# Remodelling a minibinder against an arachnid DIX domain

The target is a DIX domain-containing protein from Arachnida, possibly just one domain of the full protein. The site lies mostly on its β-strands and neighbouring loops, where hydrophobic side chains sit among lysines and glutamates.

Target sequence: MENTSSSGGNSGMTKIGYSYGESSMPYTTKLPGKNITLKQFKACLFKKGNFKYFFKQSCNEFGTGVLLEEIDDDNAVLPLWEGKVLCIIQPINKD

Starting binder, 63 residues: SISIRTLALLFYLSALDEVIDKQEQEEEEEGGGGEPRPISESLYRYLLRKYRERMREYLRRLQ

Co-folded model of the target and the binder:
């Protein structure tokens, strides 16, 4: 029995935007599902190496309503800001 | 308290969020694959203008 109630259309994709800093050209992509893990996100990146990953998320406890959260657990589900993953990638190997 | 660098990154990401929505409106092809690609030059200039405008306003208030 094909009992799959597909959720319609492209609604199963999560939009992703990221940049290696505020002076670099940002990139966009899409990944399936709404529960994107850090491991899944890292797998789509062309650059490999030691990086820190910072994600924009809502914060209801402060007047700004937003914050950057560093995530370093490959199994962590990434926070979404208004349905998108927004990330700043920072290289670790600096002098 | 929030550092100026962290605030700059938040302003940058806010502009990027806006740009992603504009990019989707302008795209006609569906799944350019799942591969990452850079935003267009025009969208990048828009992003930088918005980011710099917010930074300039913030720094002005700190005078």
């Amino acid at each position: 029995m094909e009992n799959t109630s597909s959720s319609g259309g492209n609604s199963g994709m999560t939009k992703i935007g990221y940049s290696y800093g505020e002076s670099s050209m940002p990139y966009t992509t899409k990944l399936p599902g709404k529960n994107i893990t850090l491991k899944q996100f890292k797998a789509c990146l062309f650059k490999k190496g030691n990086f820190k990953y910072f994600f924009k998320q809502s914060c209801n406890e402060f007047g700004t309503g937003v914050l950057l959260e560093e995530i370093d657990d490959d199994n962590a589900v990434l926070p979404l800001w208004e349905g998108k993953v927004l990330c700043i990638i920072q290289p670790i190997n600096k002098d | 308290s929030i550092s100026i660098r962290t605030l700059a990154l938040l302003f940058y990401l806010s502009a990027l969020d806006e740009v992603i929505d504009k990019q989707e409106q302008e795209e006609e092809e569906e799944g350019g694959g799942g591969e990452p690609r850079p935003i267009s030059e025009s969208l990048y200039r828009y992003l930088l203008r918005k980011y710099r405008e917010r930074m300039r306003e913030y720094l002005r208030r700190l005078q």

The binder laid its first helix across the strands, ran a loop alongside target residues 26–29, and touched target residues 22–26 with its second helix. All structures and binding effects here are model predictions, and experiments might show otherwise.

## Step 1: L13R + D21E

Binder L13 rested on target K56, L86 and I88, while D21 formed salt bridges with target K15 and K84. The variant ranked far worse than the starting design. It could not be placed reliably on the target, so there were no contacts to interpret, though burying arginine against hydrophobic residues was a plausible cost.

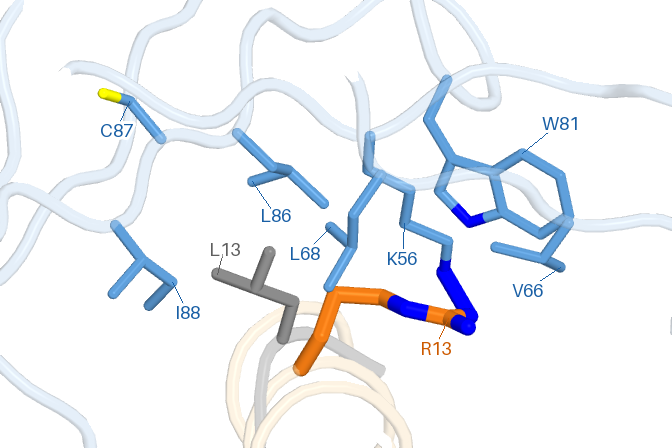
L13R near target K56, L86 and I88, with the old side chain gray, the new one orange and target residues blue. Only one of the repeated predictions is pictured each time, with dashes for its possible hydrogen bonds; the text follows the consensus of the predictions, so the two can differ.

## Step 2: I39M + Y51L

Loop residue I39 lay against target M25 and P26, and Y51 in the second helix against target E22. This pair was predicted to weaken binding. M39 kept the backbone hydrogen bond to target P26 but left M25, and L51 hardly reached target E22. Either loss of packing could have mattered.

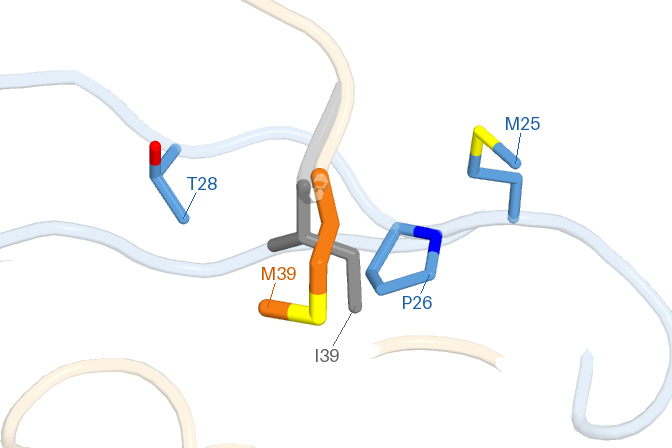
I39M beside target M25, P26 and T28.

## Step 3: Y12F + G33P

Binder Y12 hydrogen-bonded to target S19 and the S24 backbone, whereas loop residue G33 had no lasting contact. The result ranked better and became the best design so far.

F12 gave up those hydrogen bonds and packed against target S19, E22 and P26. P33 met target M13 and K30, and its neighbours added backbone hydrogen bonds to target T29 and K30. Proline may have steadied the glycine-rich loop, but neither substitution was tested alone.

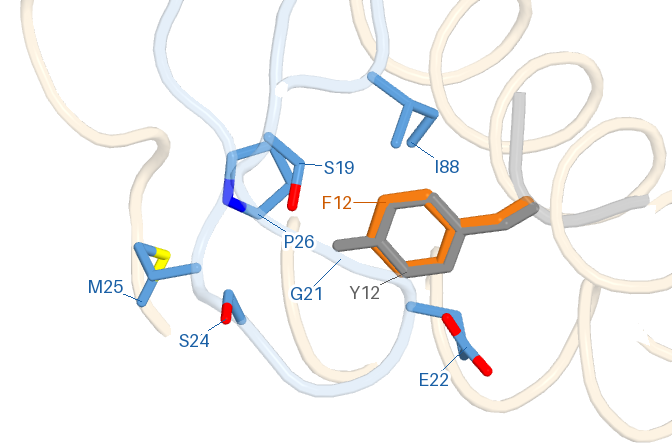
Y12F among target S19, E22, S24 and P26.

## Step 4: I20W + P38V

In the first helix, I20 sat between target K15, T28 and K84; in the loop, P38 covered target M25 and Y27. Replacing both brought a large predicted loss. V38 kept the same partners and W20 additionally reached target I16 and G17, but the loop lost contacts with target T29 and K30. The bulky indole, or the missing proline, may have shifted it.

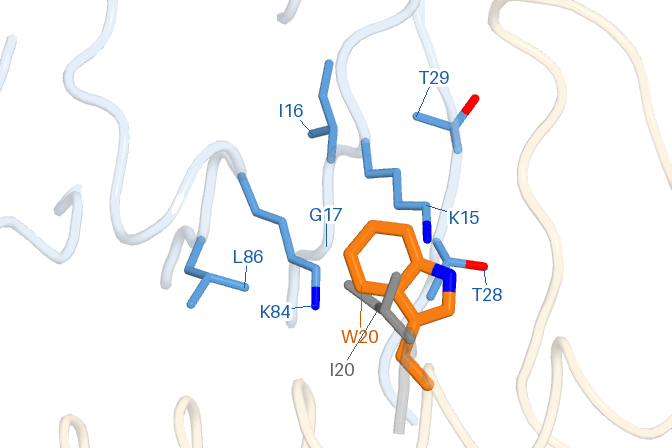
I20W near target K15, I16, G17, T28 and K84.

## Step 5: L13F + S14D

Binder L13 nestled among target K56, L86, C87 and I88, and S14 hydrogen-bonded to that lysine. The variant was a poorer predicted binder than the best design so far. F13 spread to target F54, F55 and L68, yet D14 only grazed target K56, and binder L10 lost its contact there. The ring may have been too large for the helix to sit as before.

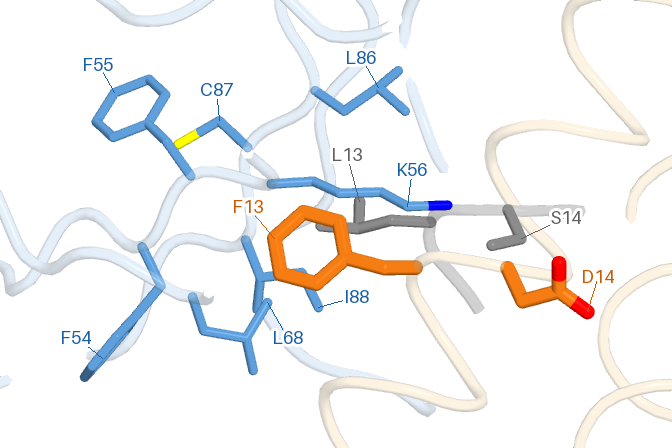
L13F and S14D beside target F54, K56, L68 and I88.

## Step 6: D17E + E35Q

Binder D17 paired with target K84 but also lay near the like-charged target E82, and E35 bonded to target T29 through its backbone. The ranking was essentially unchanged, and the pair was not kept. Both the salt bridge and the backbone bond survived, which probably explains the tolerance.

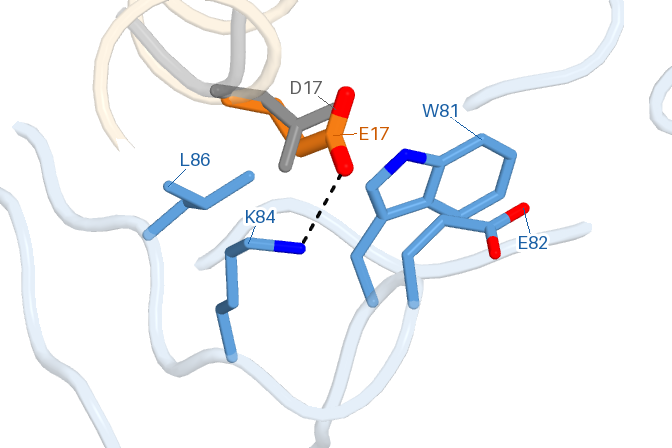
D17E with target W81, E82, K84 and L86.

## Step 7: L13F + Y51L

These substitutions combined phenylalanine in L13's hydrophobic pocket with removal of the tyrosine lying on target E22. Binding was predicted to weaken sharply. F13 again touched more of the target, but binder L9, L10 and F12 lost target L68, K56 and P26, respectively, and L51 scarcely met target E22. A displaced first helix may have compounded the weaker packing of the second.

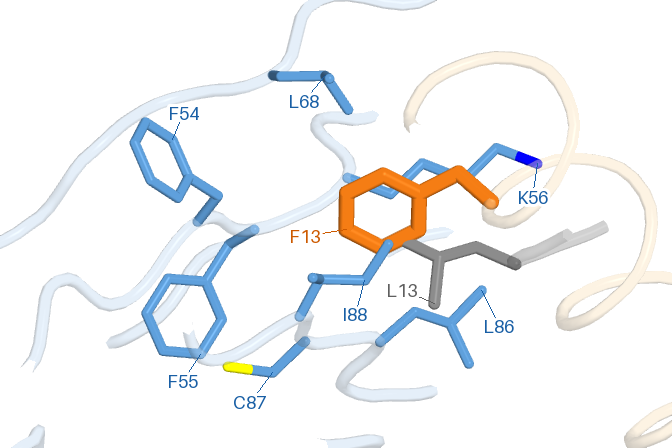
L13F among target F54, F55, L68 and L86.

## Step 8: L13F + P36S

Here the replacement of L13, beside target L86 and I88, accompanied that of loop residue P36, which contacted target Y18, Y27, T29 and C44. The design ranked far worse. S36 hydrogen-bonded to target Y18 and the C44 backbone, but binder L10 and F12 lost the same contacts as with phenylalanine before. The new polar bonds apparently could not offset poorer helix seating or a looser loop.

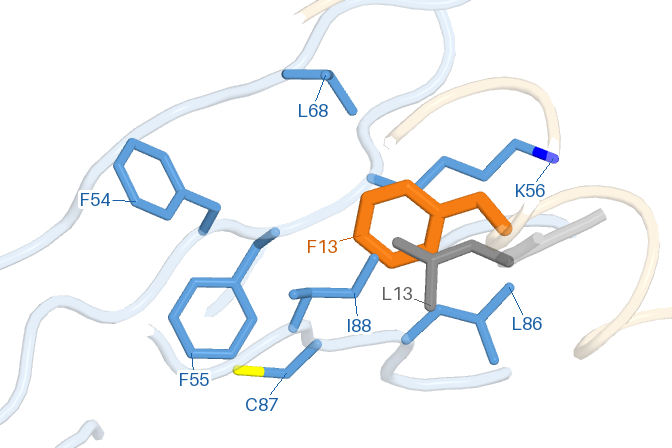
L13F beside target F55, K56, C87 and I88.

## Step 9: E30T + P33A

Binder E30 formed a salt bridge with target K30, and P33 leaned on target M13 and K30. Swapping them left predicted binding about the same, so the best design so far stood. T30 made no persistent contact and A33 touched target L31 instead, suggesting that neither the bridge nor the proline was essential.

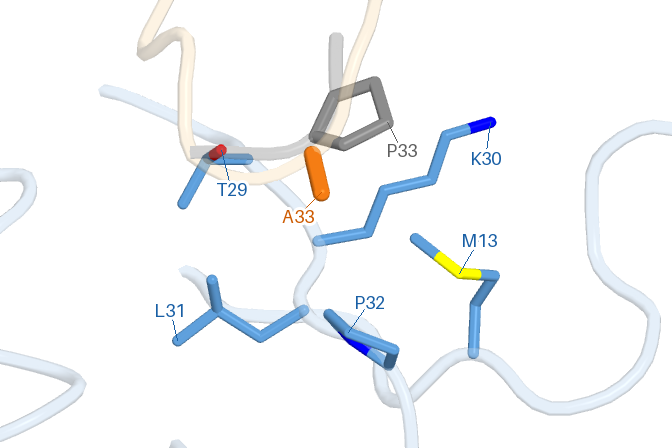
P33A near target M13, K30 and L31.

## Step 10: G34F + L47F

Loop residue G34 made backbone hydrogen bonds to target T29 and K30, while L47 in the second helix just brushed target P26. The two phenylalanines were expected to hurt considerably. F47 packed against target P26 and F34 against target K30, but the backbone bond to that lysine disappeared, as did binder G32's to target T29. The loop may have needed a shape that glycine adopts more easily, or F47 may have crowded the interface.

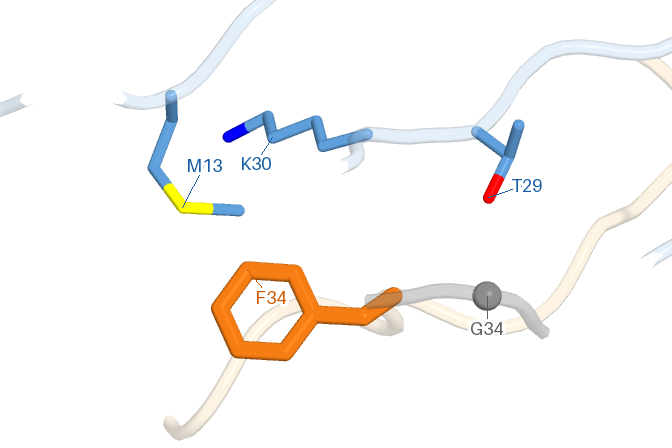
G34F near target M13, T29 and K30, with the old binder superimposed on the new pose.

## Step 11: L13Q + E24A

Binder L13 filled the pocket by target L86 and I88, and E24 was salt-bridged to target K15. This was a much poorer predicted binder. Q13 hydrogen-bonded to the target L86 backbone, but A24 could not keep the bridge, and nearby helix contacts with target K56 and L68 were lost. A polar amide probably suited the pocket badly, although the missing charge may also have contributed.

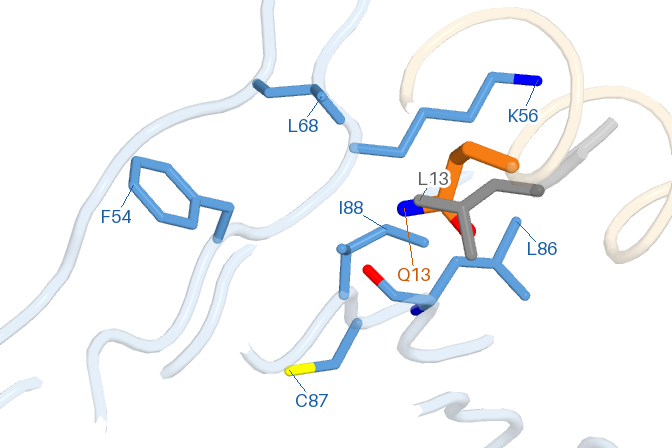
L13Q among target K56, L86, C87 and I88.

## Step 12: L10T + D17S

Binder L10 touched target K56, V66 and L68, and D17 bridged to target K84. With both replaced, the design ranked about level and was not carried forward. T10 still reached target V66 and L68, and S17 hydrogen-bonded to target K84. Losing the salt bridge may have been balanced by relieving repulsion from target E82.

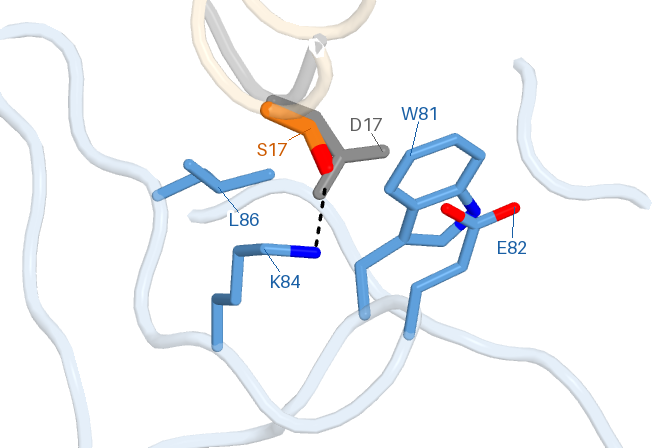
D17S beside target W81, E82 and K84.

## Step 13: E24Y + L47F

Aromatic rings replaced E24, the partner of target K15, and L47, at the fringe of target P26. The predicted loss was large. Y24 lay against target K15 and bonded to the T29 backbone, but the salt bridge was gone. F47 met target P26 while binder F12 lost it, so crowding was another possible cause.

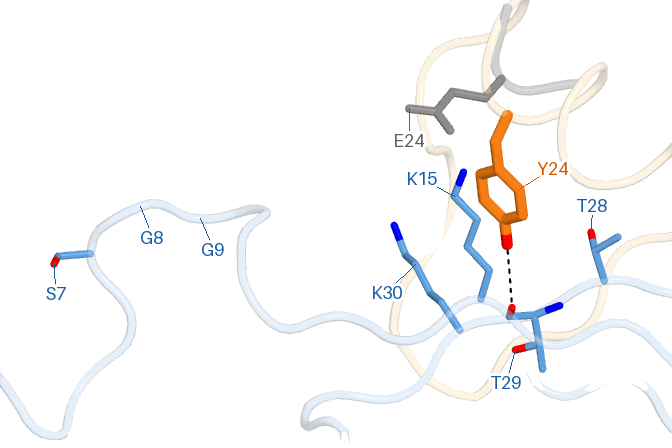
E24Y near target K15, T28, T29 and K30.

## Step 14: D17S + E24D

Both original residues made salt bridges, D17 with target K84 and E24 with target K15. The pair was expected neither to help nor to hurt, and was set aside. S17 hydrogen-bonded to target E82 and K84, and D24 preserved the bridge, hinting that charge mattered more than length at position 24.

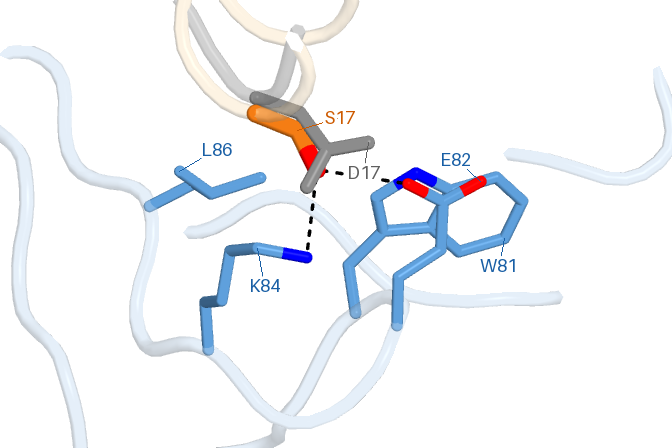
D17S with target E82, K84 and L86.

## Step 15: L13R + Q23E

Binder L13 was seated against target L86, C87 and I88, and Q23 hydrogen-bonded to target T28. The combination ranked far below the best design so far. E23 formed a salt bridge with target K15, but R13 lost target L86 and C87, and binder L10 and S14 left target K56. Arginine probably could not occupy the pocket as leucine had.

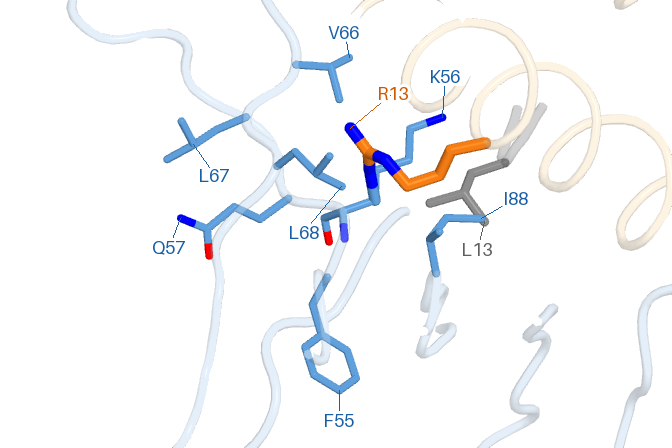
R13 and the original L13 near target K56, L68 and I88.

## Step 16: L9R + S14E

Binder L9 contacted target E22, L68 and I88, and S14 hydrogen-bonded to target K56. These substitutions were predicted to strengthen binding, and both were kept.

R9 still packed against target L68 and I88 and added a hydrogen bond to target Q90. Arginine's aliphatic stem can cover a hydrophobic edge while its tip reaches a polar partner, which may explain the gain. E14 made only glancing contact with target K56, and the two contributions were not separated.

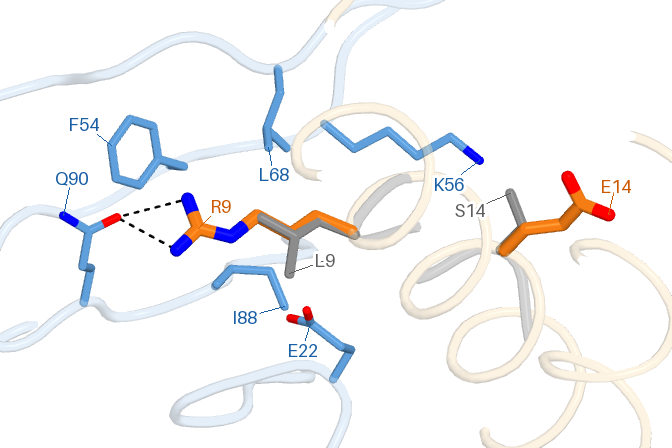
L9R and S14E near target K56, L68, I88 and Q90.

## The final design

The best design overall carried L9R + Y12F + S14E + G33P. It ranked better than the start, and its interface was predicted with confidence.

Final sequence: SISIRTLARLFFLEALDEVIDKQEQEEEEEGGPGEPRPISESLYRYLLRKYRERMREYLRRLQ

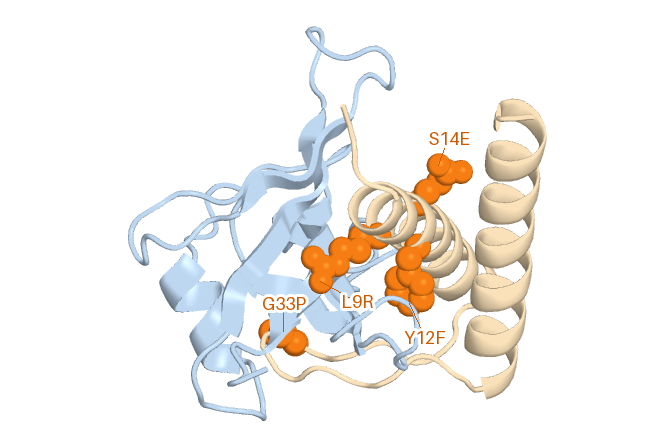
The final complex, with the target pale blue, the binder pale orange and side chains differing from the start shown as orange spheres.

## What this target wants

The predictions favor a first helix with leucine at binder position 13, against target K56, L86, C87 and I88. Every variant with arginine, glutamine or phenylalanine there ranked worse, although each carried a second substitution. Around it, the best design used arginine at 9 to reach target Q90, phenylalanine at 12 and leucine at 16 against target P26, and isoleucine at 20 against target T28.

An acidic residue at binder position 24, facing target K15, appeared preferable to alanine or tyrosine. Position 17 tolerated aspartate, glutamate or serine, and position 10 accepted threonine in a variant that also had S17.

The binder loop carried the rest of the interface largely through backbone hydrogen bonds along target P26 to K30. The predictions favor retaining its G34, P36, P38 and I39, along with Y51 against target E22, though paired substitutions leave each role uncertain. They argue against bulky rings at binder positions 13, 20, 34 and 47, where added contacts came with losses elsewhere on the interface.